# A helical minibinder on a TonB C-terminal domain

The starting design is a 66-residue helical minibinder set against a TonB C-terminal domain-containing protein from Bacteroidales. All structures and binding outcomes here come from computer modelling rather than measurement.

Target sequence: MVVEVLNVVEDNVNLEQQDILSSEDNLKSAQNLTYAPPVAIEEEEESEQQIFTVVEKMPEFPGGQAALLKFLATSIKYPVIAQENGIQGRVTVSFVVNKDGSVVDAEVVRGVDPSLDKEALRVVGIMPKWSPGEQRGKPVRVKYTVPVTFRLQ

Starting binder: SEEEEEEELMFYYQAMAQAFEEKGLDIEEFRGMDPKEQREYLKKQFPDDPDLLDIFLEYLDMLEEQ

Computed backbone of the complex, before any changes:
Amino acid sequence: MVVEVLNVVEDNVNLEQQDILSSEDNLKSAQNLTYAPPVAIEEEEESEQQIFTVVEKMPEFPGGQAALLKFLATSIKYPVIAQENGIQGRVTVSFVVNKDGSVVDAEVVRGVDPSLDKEALRVVGIMPKWSPGEQRGKPVRVKYTVPVTFRLQ
Amino acid sequence: SEEEEEEELMFYYQAMAQAFEEKGLDIEEFRGMDPKEQREYLKKQFPDDPDLLDIFLEYLDMLEEQ
Repeated sequence: MVVEVLNVVEDNVNLEQQDILSSEDNLKSAQNLTYAPPVAIEEEEESEQQIFTVVEKMPEFPGGQAALLKFLATSIKYPVIAQENGIQGRVTVSFVVNKDGSVVDAEVVRGVDPSLDKEALRVVGIMPKWSPGEQRGKPVRVKYTVPVTFRLQ
Repeated sequence: SEEEEEEELMFYYQAMAQAFEEKGLDIEEFRGMDPKEQREYLKKQFPDDPDLLDIFLEYLDMLEEQ
């Protein structure tokens, strides 16, 4: 679409070609808050809202994967109702790690039981800030998925 | 399901591998130990983190139930 060409004109020559190949960054947000400087600034504003799923450097929980696993295991409070009914399983929770490392938009993408799902969301909701994911050396918003495991015994 | 178990096991493995790297431990050497040796090794190497130790011992238990 012509919108893609317009973004090429607005950007630094070398980076504009890559931005065009990433049509989502250009196509949906042709409108700008300020149109007078037509180039690179507008494309970075579009990238501010974009959520990635796979990036060159994935977001990292403070202390890494081991600390994340420890946090999940030690923060879970097994719902009494699920424990009494022998309900176990893995709740898969997705969330967004923002450019500043904050965790937002937590949602259950694969549930087991309402009580376990609620507890998994609570635990994700109390996470500290992460190290943000990076693409081309810049922090980006990344959708991250964790298994929150509920096991008896 | 098998996919969910594999994802969970991978999650534990990644955590263990990172903890080993941070302490300068050789995870391939660990993987070559028998199960009793592995448990004693973990207890020796992680004495100051009982929560993490318990998590890794549980991981070994899950592997043995396969």

The binder's helix 1 spans a target helix and the neighbouring strands. Its E4, E7 and E8 pair with the target's R110 or R90, F11 nestles between the target's L69 and P147, and A15 and Q18 meet the start of the target helix. The binder's helix 4 lies alongside, with I55 against the target's L69, K70 and A73, and E58 paired with the target's R151.

Each mutant is built on, and compared with, the best design so far: the incumbent. Mutations always refer to the binder.

## Helix 1

Is E4Y/Q18E predicted to bind more or less avidly than the starting design?

Result: More avidly, so it becomes the incumbent. Y4 gives up the glutamate's salt bridge to the target's R110, but the binder's E5 picks one up. E18 keeps the glutamine's hydrogen bonds to the backbone of the target's Q65 and A66. These begin a helix, whose exposed amides generally welcome a negative charge, though the gain could come from either mutation.

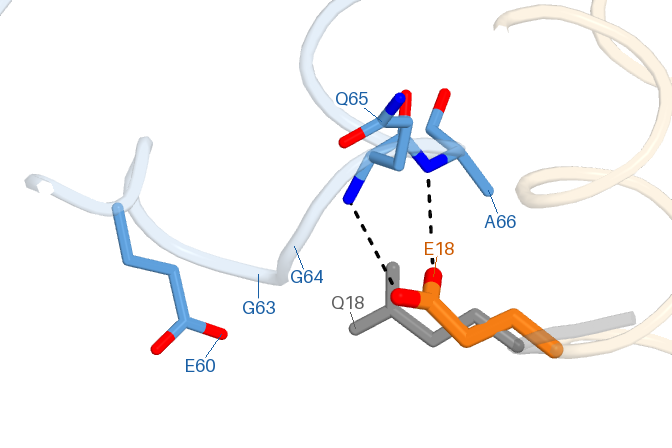
Q18E beside the target's G64, Q65 and A66, with the old side chain gray, the new one orange and target residues blue. The close-ups each come from a single predicted structure, whose polar contacts are dashed; a bond that most other predictions lack is treated as absent in the text.

Would E3H/A15K be expected to bind weaker than the incumbent, or stronger?

Result: Much weaker, most likely. The model finds no convincing way to seat this mutant. E3 has no lasting contact to lose, whereas A15 fits against the target's Q65, A66 and L69. A long, charged lysine may not fit there, although it is not tested alone.

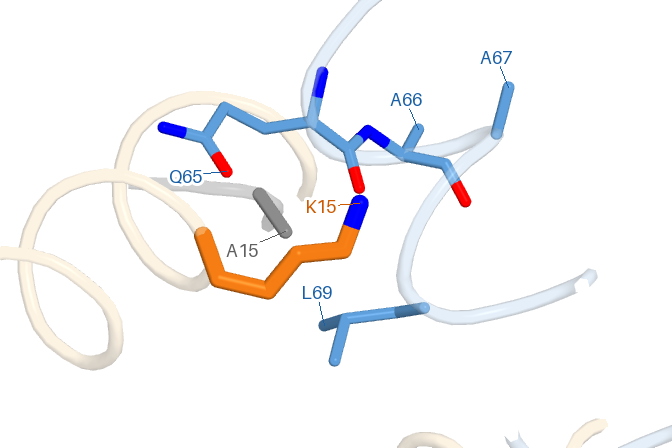
A15K with the target's Q65, A66 and L69.

Is predicted binding enhanced by E7I/Q14N?

Result: No, essentially unaltered, and the incumbent stays. Position 7 makes no sustained contact as either residue. Shortening Q14 to asparagine turns a hydrogen bond with the target's Q65 into a glancing touch, which suggests that bond is dispensable.

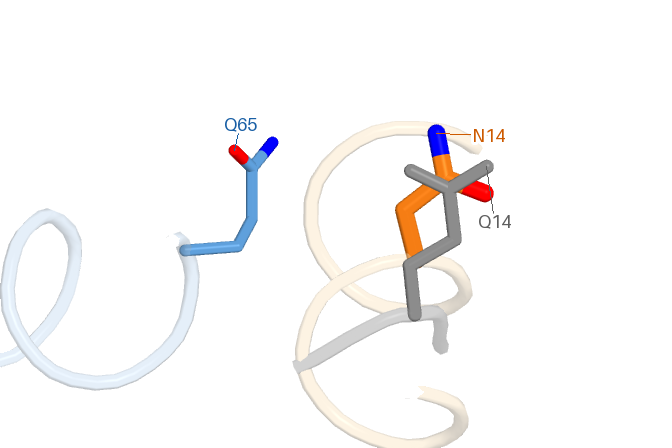
Q14N next to the target's Q65.

## The charged rim and the centre

If we swap in E5Q/D49E, does the modelled binder hold on any differently?

Result: Yes, its grip weakens. Neutral Q5 drops the salt bridge to the target's R110. In the loop before helix 4, E49 keeps the bridge to the target's K70, but the binder's I55 slips off that lysine. Either change could be responsible.

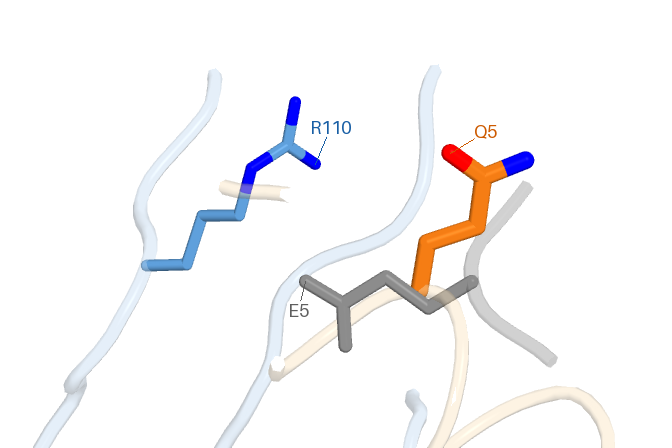
E5Q near the target's R110.

With F11R/A15V in the binder, would the predicted complex be more or less stable?

Result: Far less stable. No reliable bound arrangement emerges. F11 sits among the target's Q65, L68, L69, V146 and P147, a largely greasy patch where arginine's charge is probably unwelcome. Valine also adds bulk at the snug A15 site, so both are suspects.

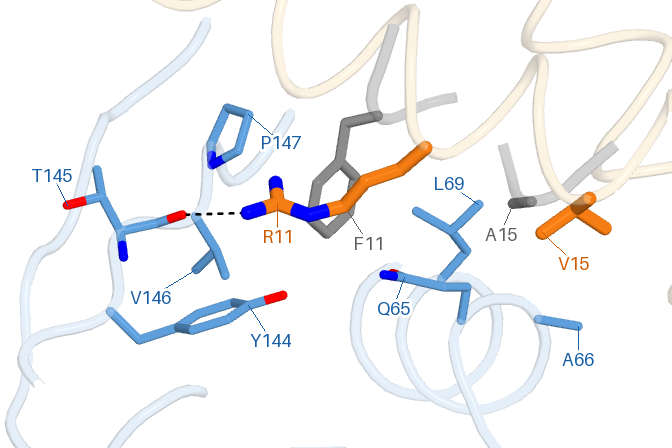
F11R and A15V with the target's Q65, A66, L69, V146 and P147.

Does D51E/E65K bind more or less avidly in the model?

Result: Equally avidly, so it is not kept. On helix 4, E51 still meets the target's T74 but leaves K70. Reversing the charge of the binder's E65 removes a salt bridge to the target's R151. These rim contacts appear to count for little.

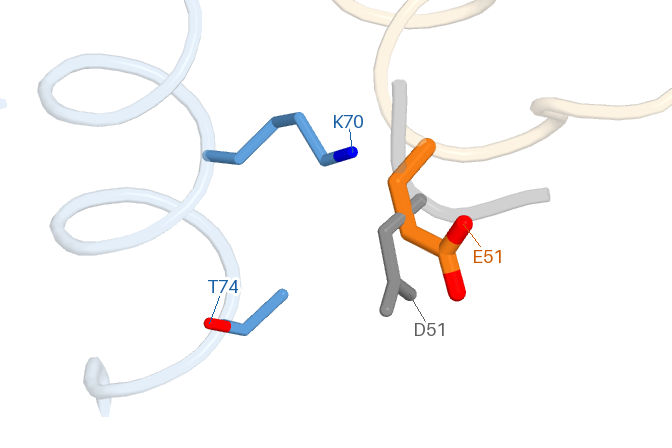
D51E beside the target's K70 and T74.

Should we expect E5D/Q14N to bind weaker or stronger?

Result: Probably neither; the incumbent stands. The shorter acid at position 5 still reaches the target's R110, and N14 again only grazes the target's Q65, with no evident cost.

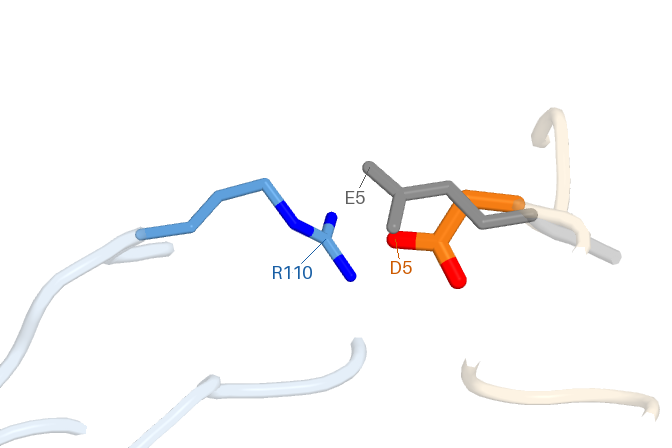
E5D and the target's R110.

## The target's strands and the binder's helix 4

Does E8V/E58D enhance predicted binding?

Result: Yes, greatly, and it becomes the incumbent. V8 loses the glutamate's salt bridge to the target's R90 but still rests against R90 and P147. A nonpolar side chain plausibly suits the proline ring and avoids burying a charge. Meanwhile D58 forms a salt bridge with the target's R151, which E58 merely leans on in the outgoing incumbent. The two contributions cannot be separated.

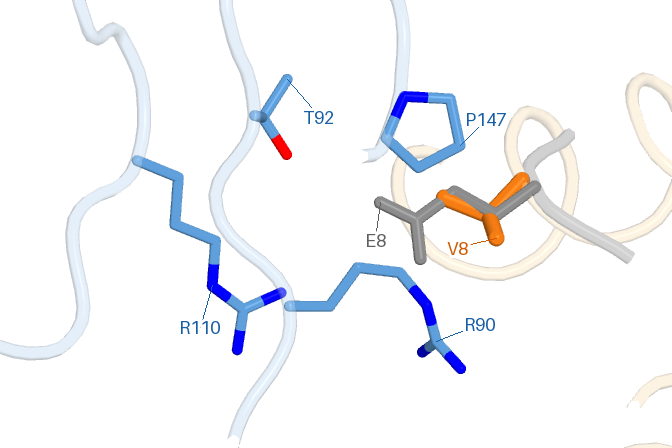
E8V among the target's R90, T92, R110 and P147.

Swap in L52F: does the predicted hold change?

Result: Yes, it loosens sharply. L52, on helix 4, only brushes the target's A66, while phenylalanine presses against both A66 and K70. Helix 1 contacts rearrange, with A15 losing the target's A66 and V8 losing R90. The larger ring seems to win its contacts by disturbing the fit elsewhere.

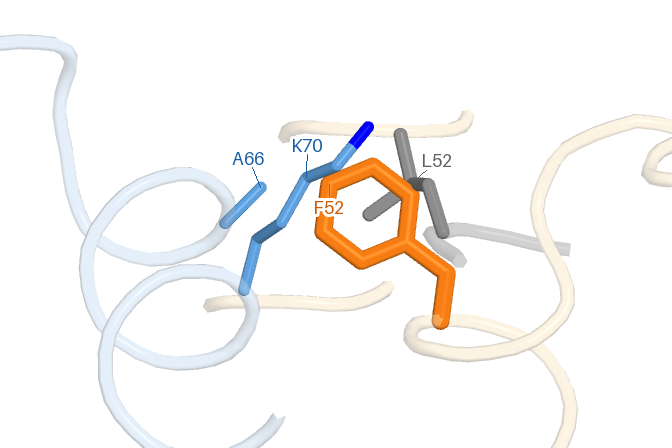
L52F against the target's A66 and K70.

Would D54Y make the modelled complex more or less stable?

Result: Less stable. Neither aspartate nor tyrosine at this helix 4 position engages the target consistently, so the contacts do not explain the drop.

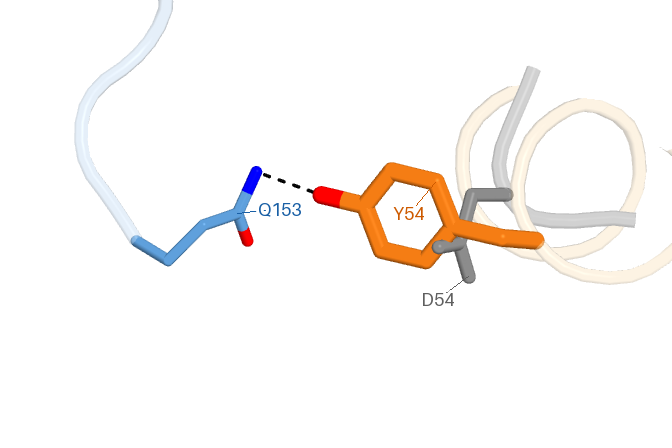
D54Y with the target's Q153.

Is E7I/P50I expected to bind more or less avidly?

Result: Much less avidly. Neither position has a lasting target contact before or after. E7I was tolerated in an earlier pairing, which casts suspicion on P50I. Proline often helps start a helix, so losing it may unsettle helix 4, but that is conjecture.

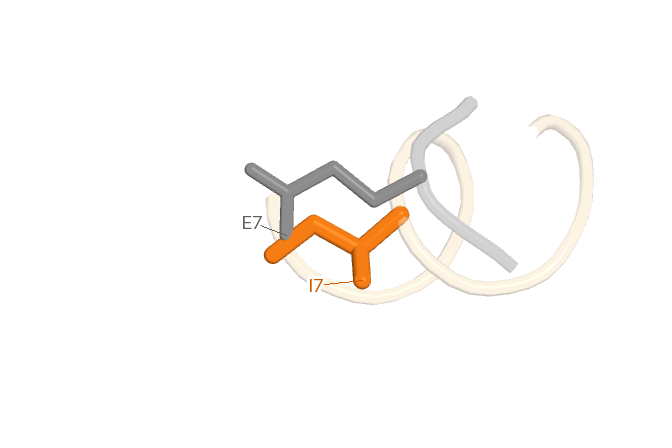
E7I, with no target residue close enough to draw.

## Along helix 1 and around its edges

Would F11V be predicted to bind weaker or stronger?

Result: Much stronger, most likely, making it the incumbent. Phenylalanine touches the target's Q65, L68, L69, V146 and P147; valine keeps L69 and adds Y144. The binder's E7 now hydrogen-bonds to the target's T145, and Y4 moves from the target's R110 to V109. A smaller hydrophobe may let helix 1 settle better against the strands while keeping the patch nonpolar, as the earlier arginine would not.

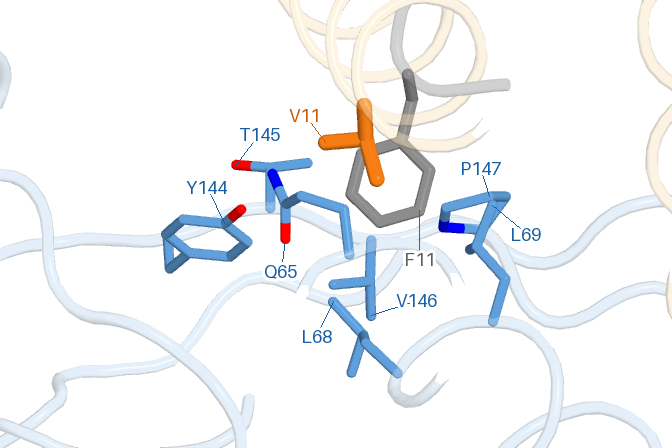
F11V amid the target's L69, Y144, V146 and P147.

Is computed binding enhanced by E5D/E40K?

Result: No, diminished. D5 gains a salt bridge to the target's R110, which E5 no longer makes in this incumbent, and position 40 on helix 3 stays out of contact. However, the binder's Y4 leaves the target's V109, Y12 loses a hydrogen bond to R90, and A15 leaves L69. The new bridge apparently fails to compensate.

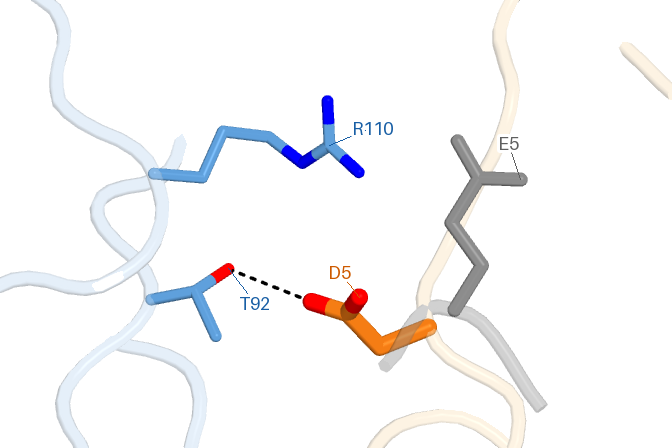
E5D near the target's T92 and R110, with the old binder laid onto the new pose.

If Y4P/E18K goes in, is the binder predicted to hold on differently?

Result: Yes, it loses much of its hold. P4 keeps contact with the target's V109 and adds T92, but K18 abandons the backbone hydrogen bonds to the target's Q65 and A66. The binder shifts, and its Y12 loses hydrogen bonds to the target's R90 and T149. Lysine cannot accept bonds from backbone amides, a likely cost even though E18 sits near the target's like-charged E60. Proline may also distort helix 1.

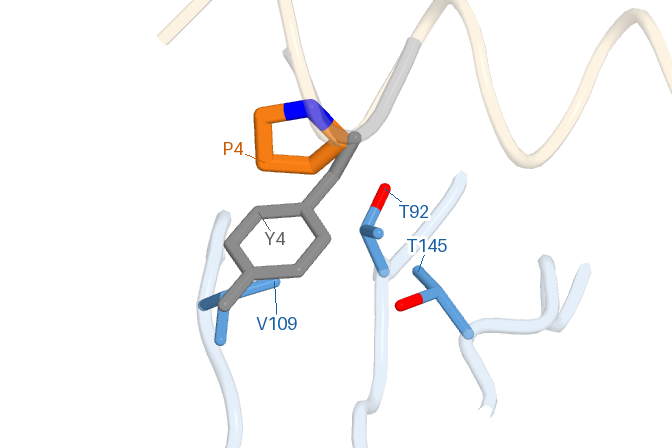
Y4P by the target's T92, V109 and T145, with the old binder laid onto the new pose.

With E5D alone, would the computed complex be more or less stable?

Result: Less stable. Neither acid holds a target contact here, yet the binder repositions: Y4 leaves the target's V109, D51 leaves T74 and I55 leaves A73. Aspartate is a poorer helix former, which may matter more in this incumbent than when E5D/Q14N made no difference.

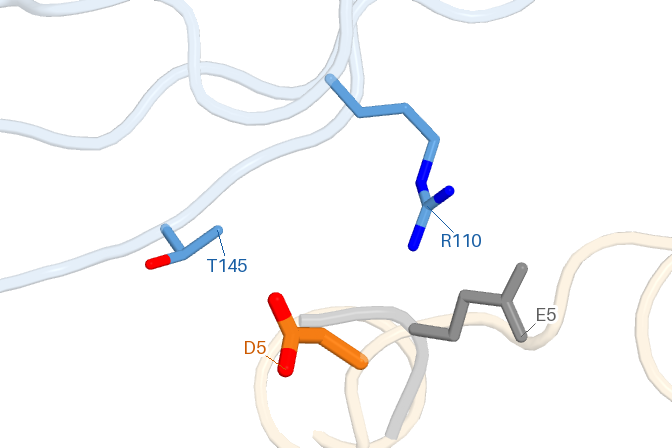
E5D with the target's R110 and T145.

Does the model have E2K binding more or less avidly?

Result: Equally avidly, and the incumbent stays. This position at the tip of helix 1 makes no regular target contact with either charge.

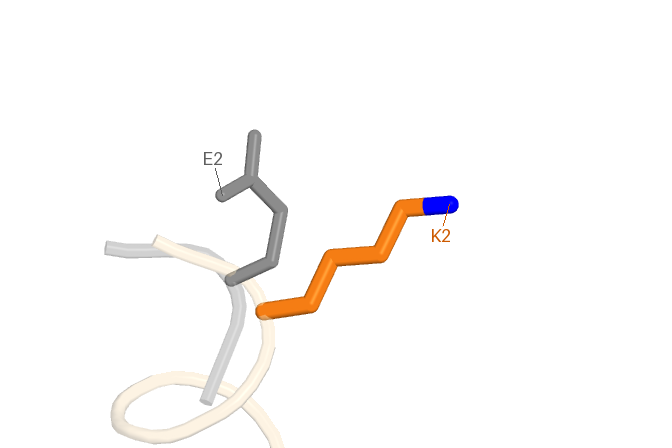
E2K, with no target residue near enough to show.

Would D49S be expected to bind weaker or stronger?

Result: Weaker, most likely. Serine cannot keep the aspartate's salt bridge to the target's K70, and the binder's I55 loses the target's A73. The loop's charge pair may help hold helix 4 in place.

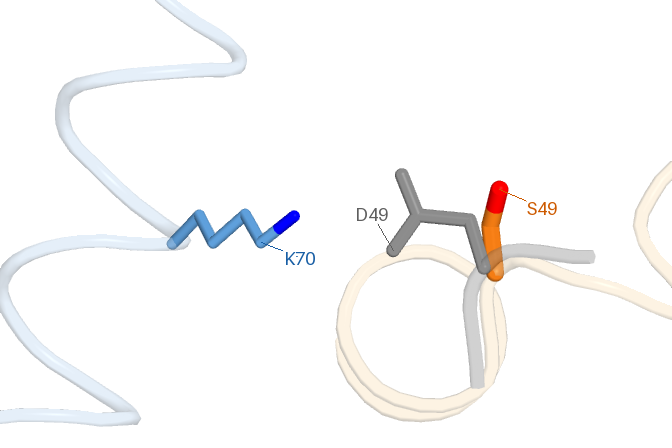
D49S near the target's K70.

## The whole interface

The best design overall carries E4Y/E8V/F11V/Q18E/E58D. It is predicted to bind far better than the start, with a confidently modelled interface.

Final binder: SEEYEEEVLMVYYQAMAEAFEEKGLDIEEFRGMDPKEQREYLKKQFPDDPDLLDIFLDYLDMLEEQ

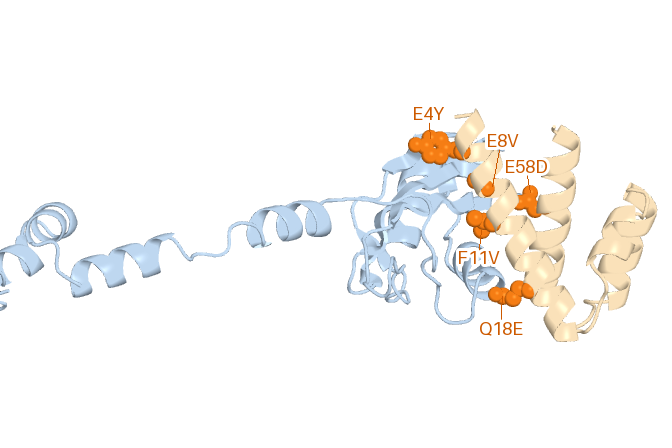
The final complex, with the target pale blue, the binder pale orange and side chains that differ from the start as orange spheres.

The predictions favor a compact, nonpolar centre: the binder's V8 against the target's P147, V11 against L69 and Y144, and A15 and I55 flanking L69. Valine beats phenylalanine at position 11, the clearest gain from a single mutation. The binder's Y12 covers the target's L69 and P147 while hydrogen-bonding to R90 and T149, and Y4 rests on V109.

Around that centre, the modelled interface favors well-placed acids: the binder's E18 at the start of the target helix, D49 opposite the target's K70, and D58 between its R90 and R151. Only at position 49 is the acid's value tested alone. Binder positions 2, 14, 51 and 65 appear tolerant.

The predictions argue against aromatics at binder positions 52 and 54, serine at 49 and, in the final design, aspartate at 5. Paired mutations also suggest avoiding positive charge at 11 or 18, extra bulk at 15, proline at 4 and the loss of P50. On this target, a good overall fit seems to matter more than an added contact.